Biochemist: The target is a nucleotidyltransferase domain-containing protein from Vibrio: MLNQTRGLDKDGFIENLYSHKNIAPEFQEVVSAVIDSLLSGLPNQIDGIYLYGSVPRGTAVVGRSDLDVSIVLNTPIGQKEKRLFQHLYDTIPKAYPQVSKLDIDPGFLSEVLQPQEKFHWQFWLKHCCCCIWGNDLSIDFPRYKPSSEIAQALNGDLSTFLDQMSLICSSQTGHLAKRHFAFQ

The starting nanobody, numbered sequentially along its chain, is: QVQLVESGGGLVQAGGSLRLSCAASGRTYGISAMGWFRQAPGKEREFVAVVRGSDGDTDYAHSVKGRFTISRDNAKNTVYLQMNSLKPEDTAVYYCAVNYSPLWYTPPTYWGQGTQVTVSS

Structural biologist: All the structures and outcomes here are computed predictions, and none has been tested experimentally.

Biochemist: What does S101R do in the binder's CDR3?

Structural biologist: It is predicted to bind more weakly than the starting design. S101 hydrogen-bonds to the backbone of target I132 and rests against W133. With arginine there is no reliable pose, perhaps because a long, charged side chain cannot fit so close to the target's strand.

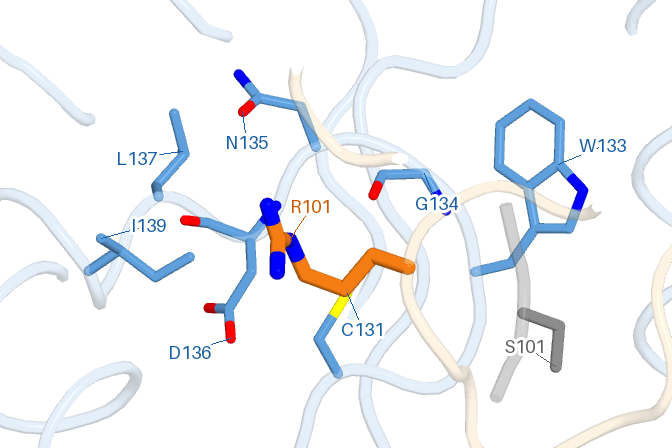
S101R overlaid on the earlier pose near target W133 and G134, with the old side chain gray, the new one orange and target residues blue. These views use one predicted model apiece and draw its polar contacts as dashes; the text follows the consensus of the predictions, so the two can differ.

Biochemist: How about R27E+P102T+L103F+T106I, spanning CDR1 and CDR3?

Structural biologist: This mutant is also predicted to bind more weakly. Beforehand, P102 and L103 both lie against target H20 and I132, T106 meets target S32, and R27 has no consistent partner. The mutant finds no dependable placement. Disturbed packing around I132 is plausible, but no single replacement can be blamed.

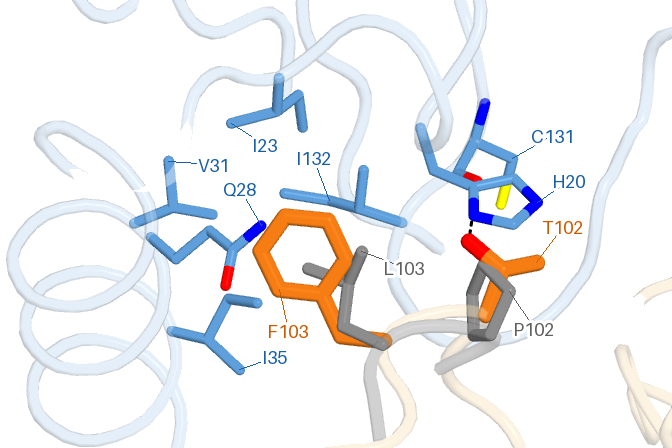
L103F and P102T, with target residues including H20, I35 and I132.

Biochemist: And Y100R, in CDR3?

Structural biologist: Weaker binding is predicted. Y100 lies against target W133 and G134 and makes a backbone-to-backbone hydrogen bond with G134. The arginine mutant has no convincing pose, so I can only infer that a flat aromatic ring suits the tryptophan better.

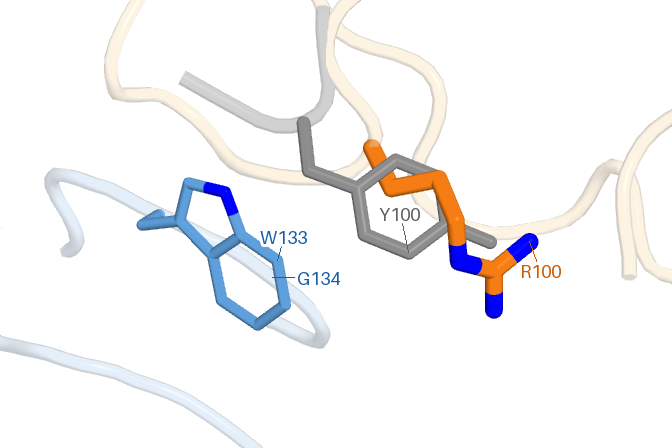
Y100R overlaid on the earlier pose, beside target W133 and G134.

Biochemist: What about Y105V, further along that loop?

Structural biologist: It is expected to bind more weakly, so the starting design remains the running best. Y105 leans on Q28 in a target helix, whereas with valine the binder's position is uncertain. A short, branched side chain may not cover what the ring does.

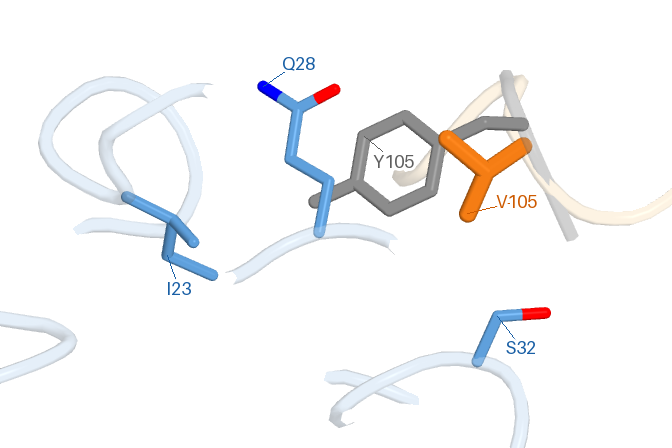
Y105V, with target I23, Q28 and S32.

Biochemist: What happens with T106V next door?

Structural biologist: The mutant is predicted to bind more tightly and becomes the running best. Threonine contacts target S32, while valine keeps that contact and also reaches I35. Exchanging a hydroxyl for a methyl preserves the shape and probably suits the nonpolar isoleucine.

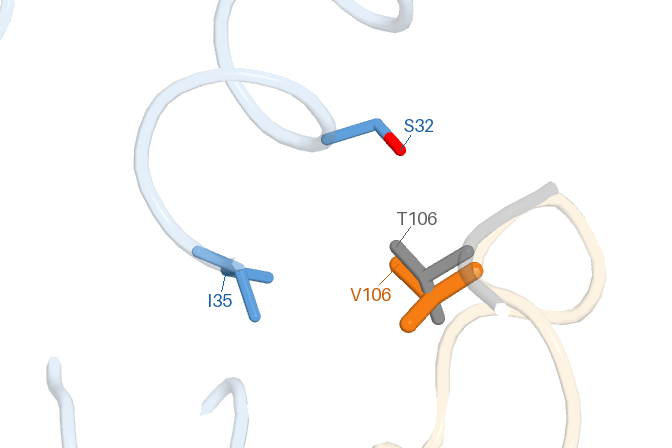
T106V, with target S32 and I35.

Biochemist: How does Y100R fare with V106 in place?

Structural biologist: It is predicted to bind more weakly than the running best. Like tyrosine, arginine sits against target W133 and makes the backbone bond to G134. It also packs against G134 and hydrogen-bonds to N135. These additions apparently do not compensate for losing the ring.

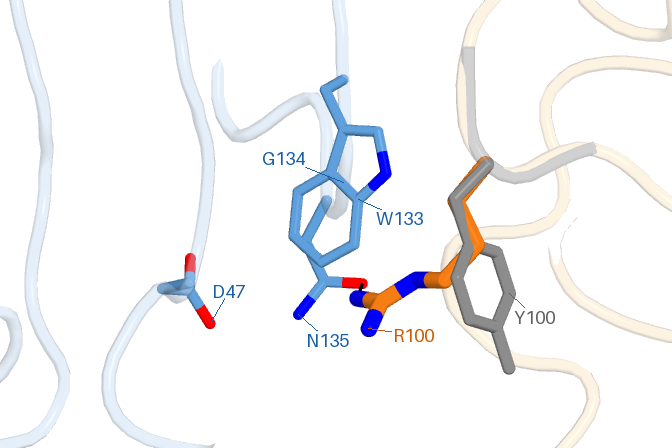
Y100R, with target D47, W133, G134 and N135.

Biochemist: What does P102H do in CDR3?

Structural biologist: The prediction is much weaker binding. Proline nestles against target H20 and I132, and histidine leaves no trustworthy pose. It is larger and more polar, and it releases proline's restraint on the backbone, so either fit or loop shape could suffer.

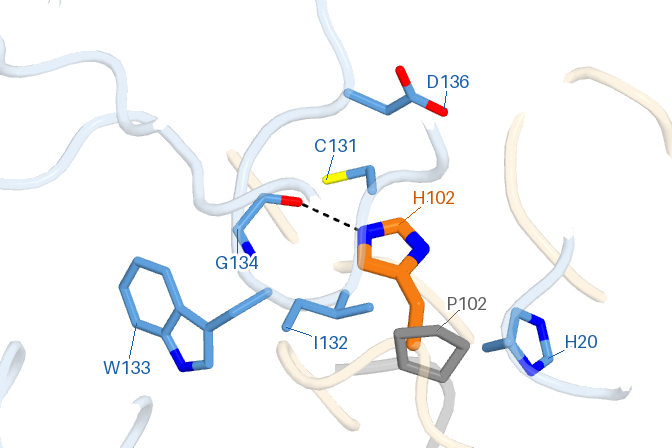
P102H, with target residues including H20, I132 and W133.

Biochemist: And D57Q, over in CDR2?

Structural biologist: That one is predicted to bind more tightly and is carried forward. In the design it is made from, D57 forms a salt bridge with target K21, while glutamine has no lasting contact. The contacts do not explain the gain, though the bridge seems dispensable.

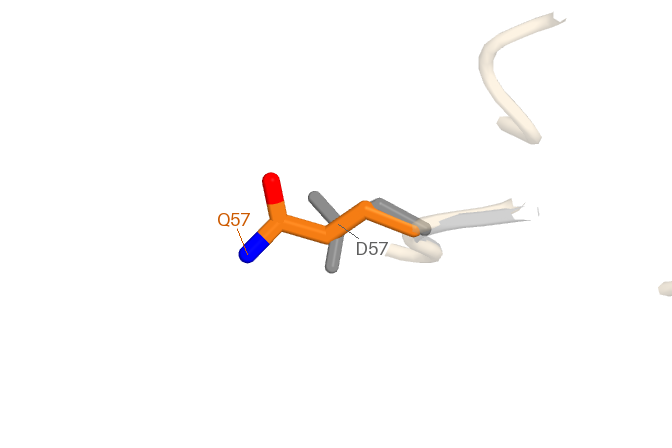
D57Q, with the old binder overlaid on the new pose and no target residue near enough to draw.

Biochemist: What comes of P108Y in CDR3?

Structural biologist: Tighter binding is predicted, so it joins V106 and Q57 in the running best. Neither proline nor tyrosine consistently touches the target, and binder T109 loses its hydrogen bond to target W133. An effect on loop shape is possible, but the contacts offer no explanation.

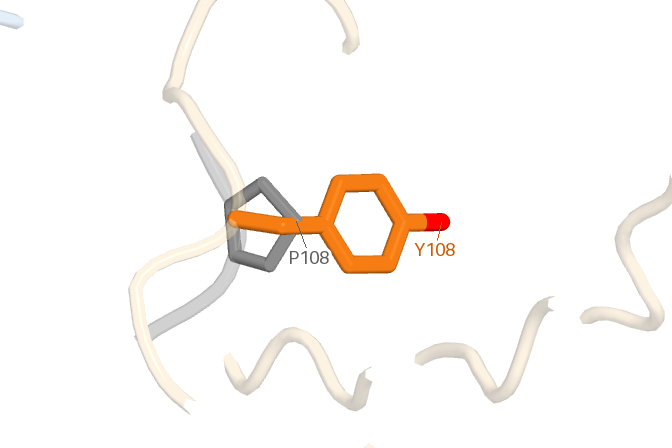
P108Y, with no target residue near enough to draw.

Biochemist: And the neighbouring proline, with P107L?

Structural biologist: This mutant is predicted to bind far more weakly. P107 only grazes target S32, yet with leucine the binder has no well-defined placement. The proline may matter mainly for holding CDR3 in shape, or leucine may be too bulky here.

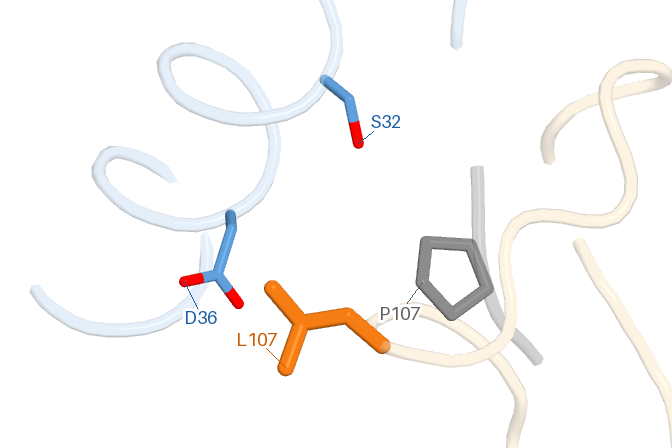
P107L overlaid on the earlier pose, beside target S32 and D36.

Biochemist: What about Y100N?

Structural biologist: It is expected to bind much more weakly. Asparagine retains the contact with target W133 and the backbone bond to G134. However, binder R27, which in the running best touches W133 and hydrogen-bonds to the backbone of target D47, loses both interactions. As with arginine, keeping the backbone bond is not enough. The ring probably packs better, and it may also support R27.

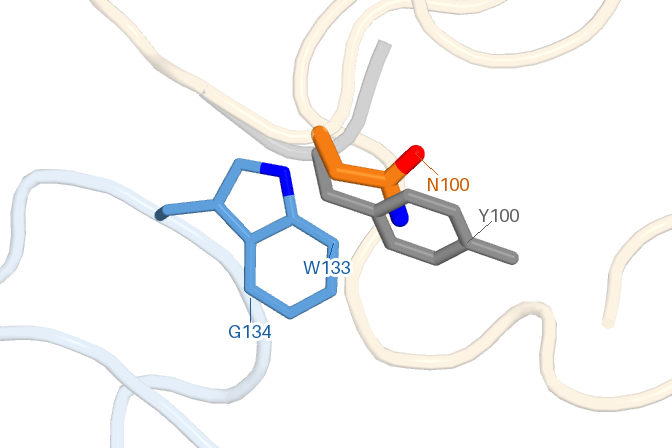
Y100N, with target W133 and G134.

Biochemist: How does Y29R+S32A+Q57D+W104P do, across the three CDRs?

Structural biologist: It is predicted to bind more tightly, and the whole set enters the running best. In CDR1, Y29 simply rests against target N135. Arginine keeps that contact, hydrogen-bonds to N135 and forms a salt bridge with target D140. Binder positions 32 and 57 have no persistent contact before or after, and 57 returns to its original aspartate. W104 brushes target Q28, while proline makes no regular contact. The new polar pairing of R29 is an appealing explanation, but no mutant isolates it.

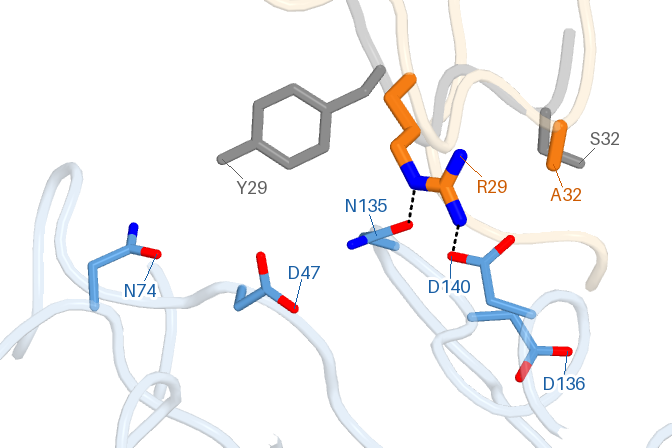
Y29R and S32A, with target residues including N135, D136 and D140.

Biochemist: What is the effect of R27N in CDR1?

Structural biologist: The mutant is predicted to bind more weakly. R27 hydrogen-bonds to the backbone of target I46 and D47 and lies against W133, whereas asparagine holds no contact. Arginine's length presumably lets it run past the tryptophan and donate hydrogen bonds to the backbone carbonyls.

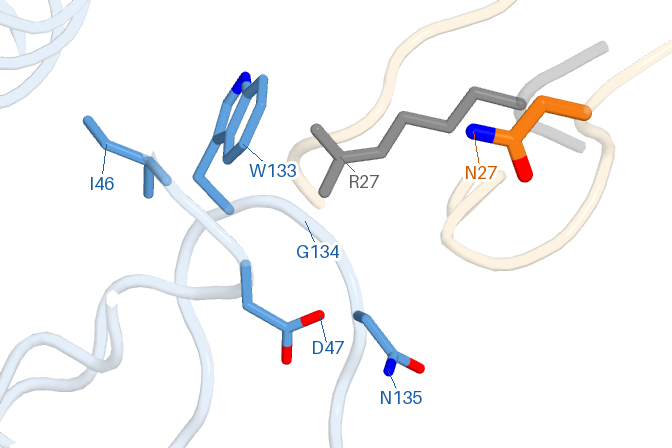
R27N, with target residues including I46, D47 and W133.

Biochemist: And S101E, back in CDR3?

Structural biologist: Much weaker binding is predicted. Serine hydrogen-bonds to the backbone of target I132 and touches W133, but glutamate yields no credible pose. Since long side chains of either charge fare poorly, I infer that this spot favors something small and neutral.

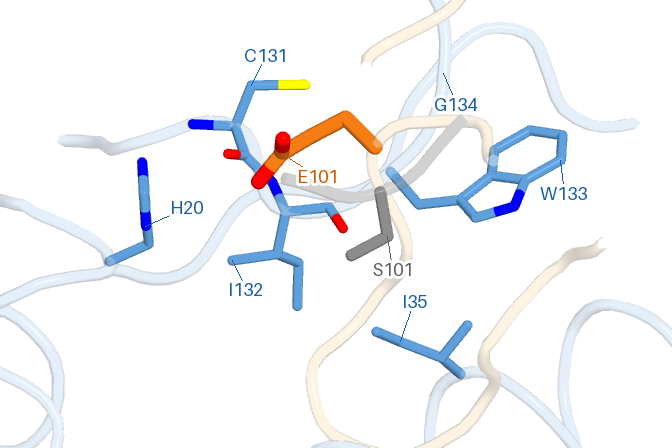
S101E overlaid on the earlier pose, near target residues including I132, W133 and G134.

Biochemist: What does Y105Q do?

Structural biologist: It is predicted to bind more weakly, leaving the running best unchanged. Glutamine touches target Q28, as tyrosine does, and adds a hydrogen bond to its backbone. Together with the valine result, that suggests the broad ring is worth more here than an extra polar contact.

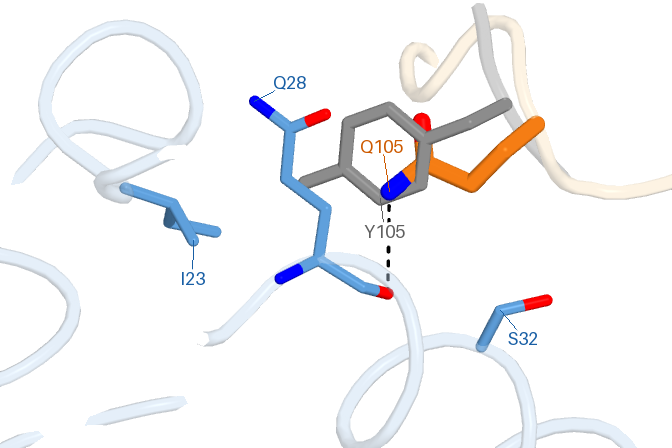
Y105Q, with target I23, Q28 and S32.

Biochemist: Which design comes out best overall?

Structural biologist: The one carrying Y29R+S32A+W104P+T106V+P108Y. It is predicted to bind far more tightly than the starting design, with a confidently modelled interface. Its sequence is: QVQLVESGGGLVQAGGSLRLSCAASGRTRGIAAMGWFRQAPGKEREFVAVVRGSDGDTDYAHSVKGRFTISRDNAKNTVYLQMNSLKPEDTAVYYCAVNYSPLPYVPYTYWGQGTQVTVSS

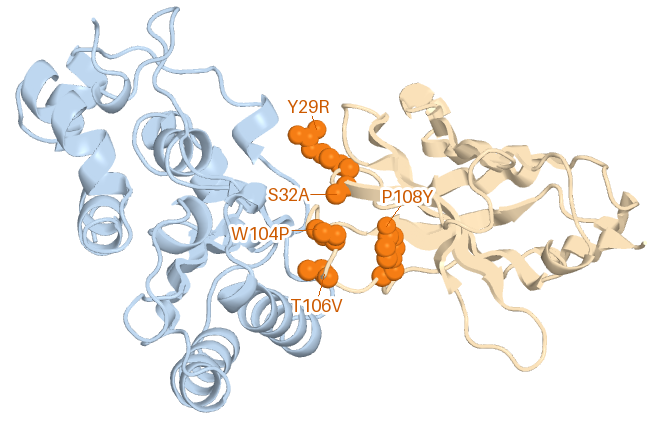
The whole final complex, with the target pale blue, the binder pale orange and side chains that differ from the start as orange spheres.

Biochemist: So what does this target want from a binder?

Structural biologist: The predictions favor a CDR3 fitted closely to target I132, W133 and G134. That means an aromatic Y100 against W133 with its backbone bonded to G134, a small S101 bonding to the I132 backbone, and nonpolar P102 and L103 against H20 and I132, although L103 is never varied alone. Along the target's helix, they favor a tyrosine ring at binder position 105 against Q28 and a compact, nonpolar valine at 106 against S32.

In CDR1, they favor the long R27 reaching the backbone of target I46 and D47. R29 complements target N135 and D140, though its benefit is seen only within a group. Y108 is favored without any direct contact to explain it.

The replacements to avoid, by these predictions, are long charged side chains at binder position 101, histidine at 102, leucine at 107, shortening R27 to asparagine, and giving up the ring at 100 or 105, even in exchange for a new hydrogen bond.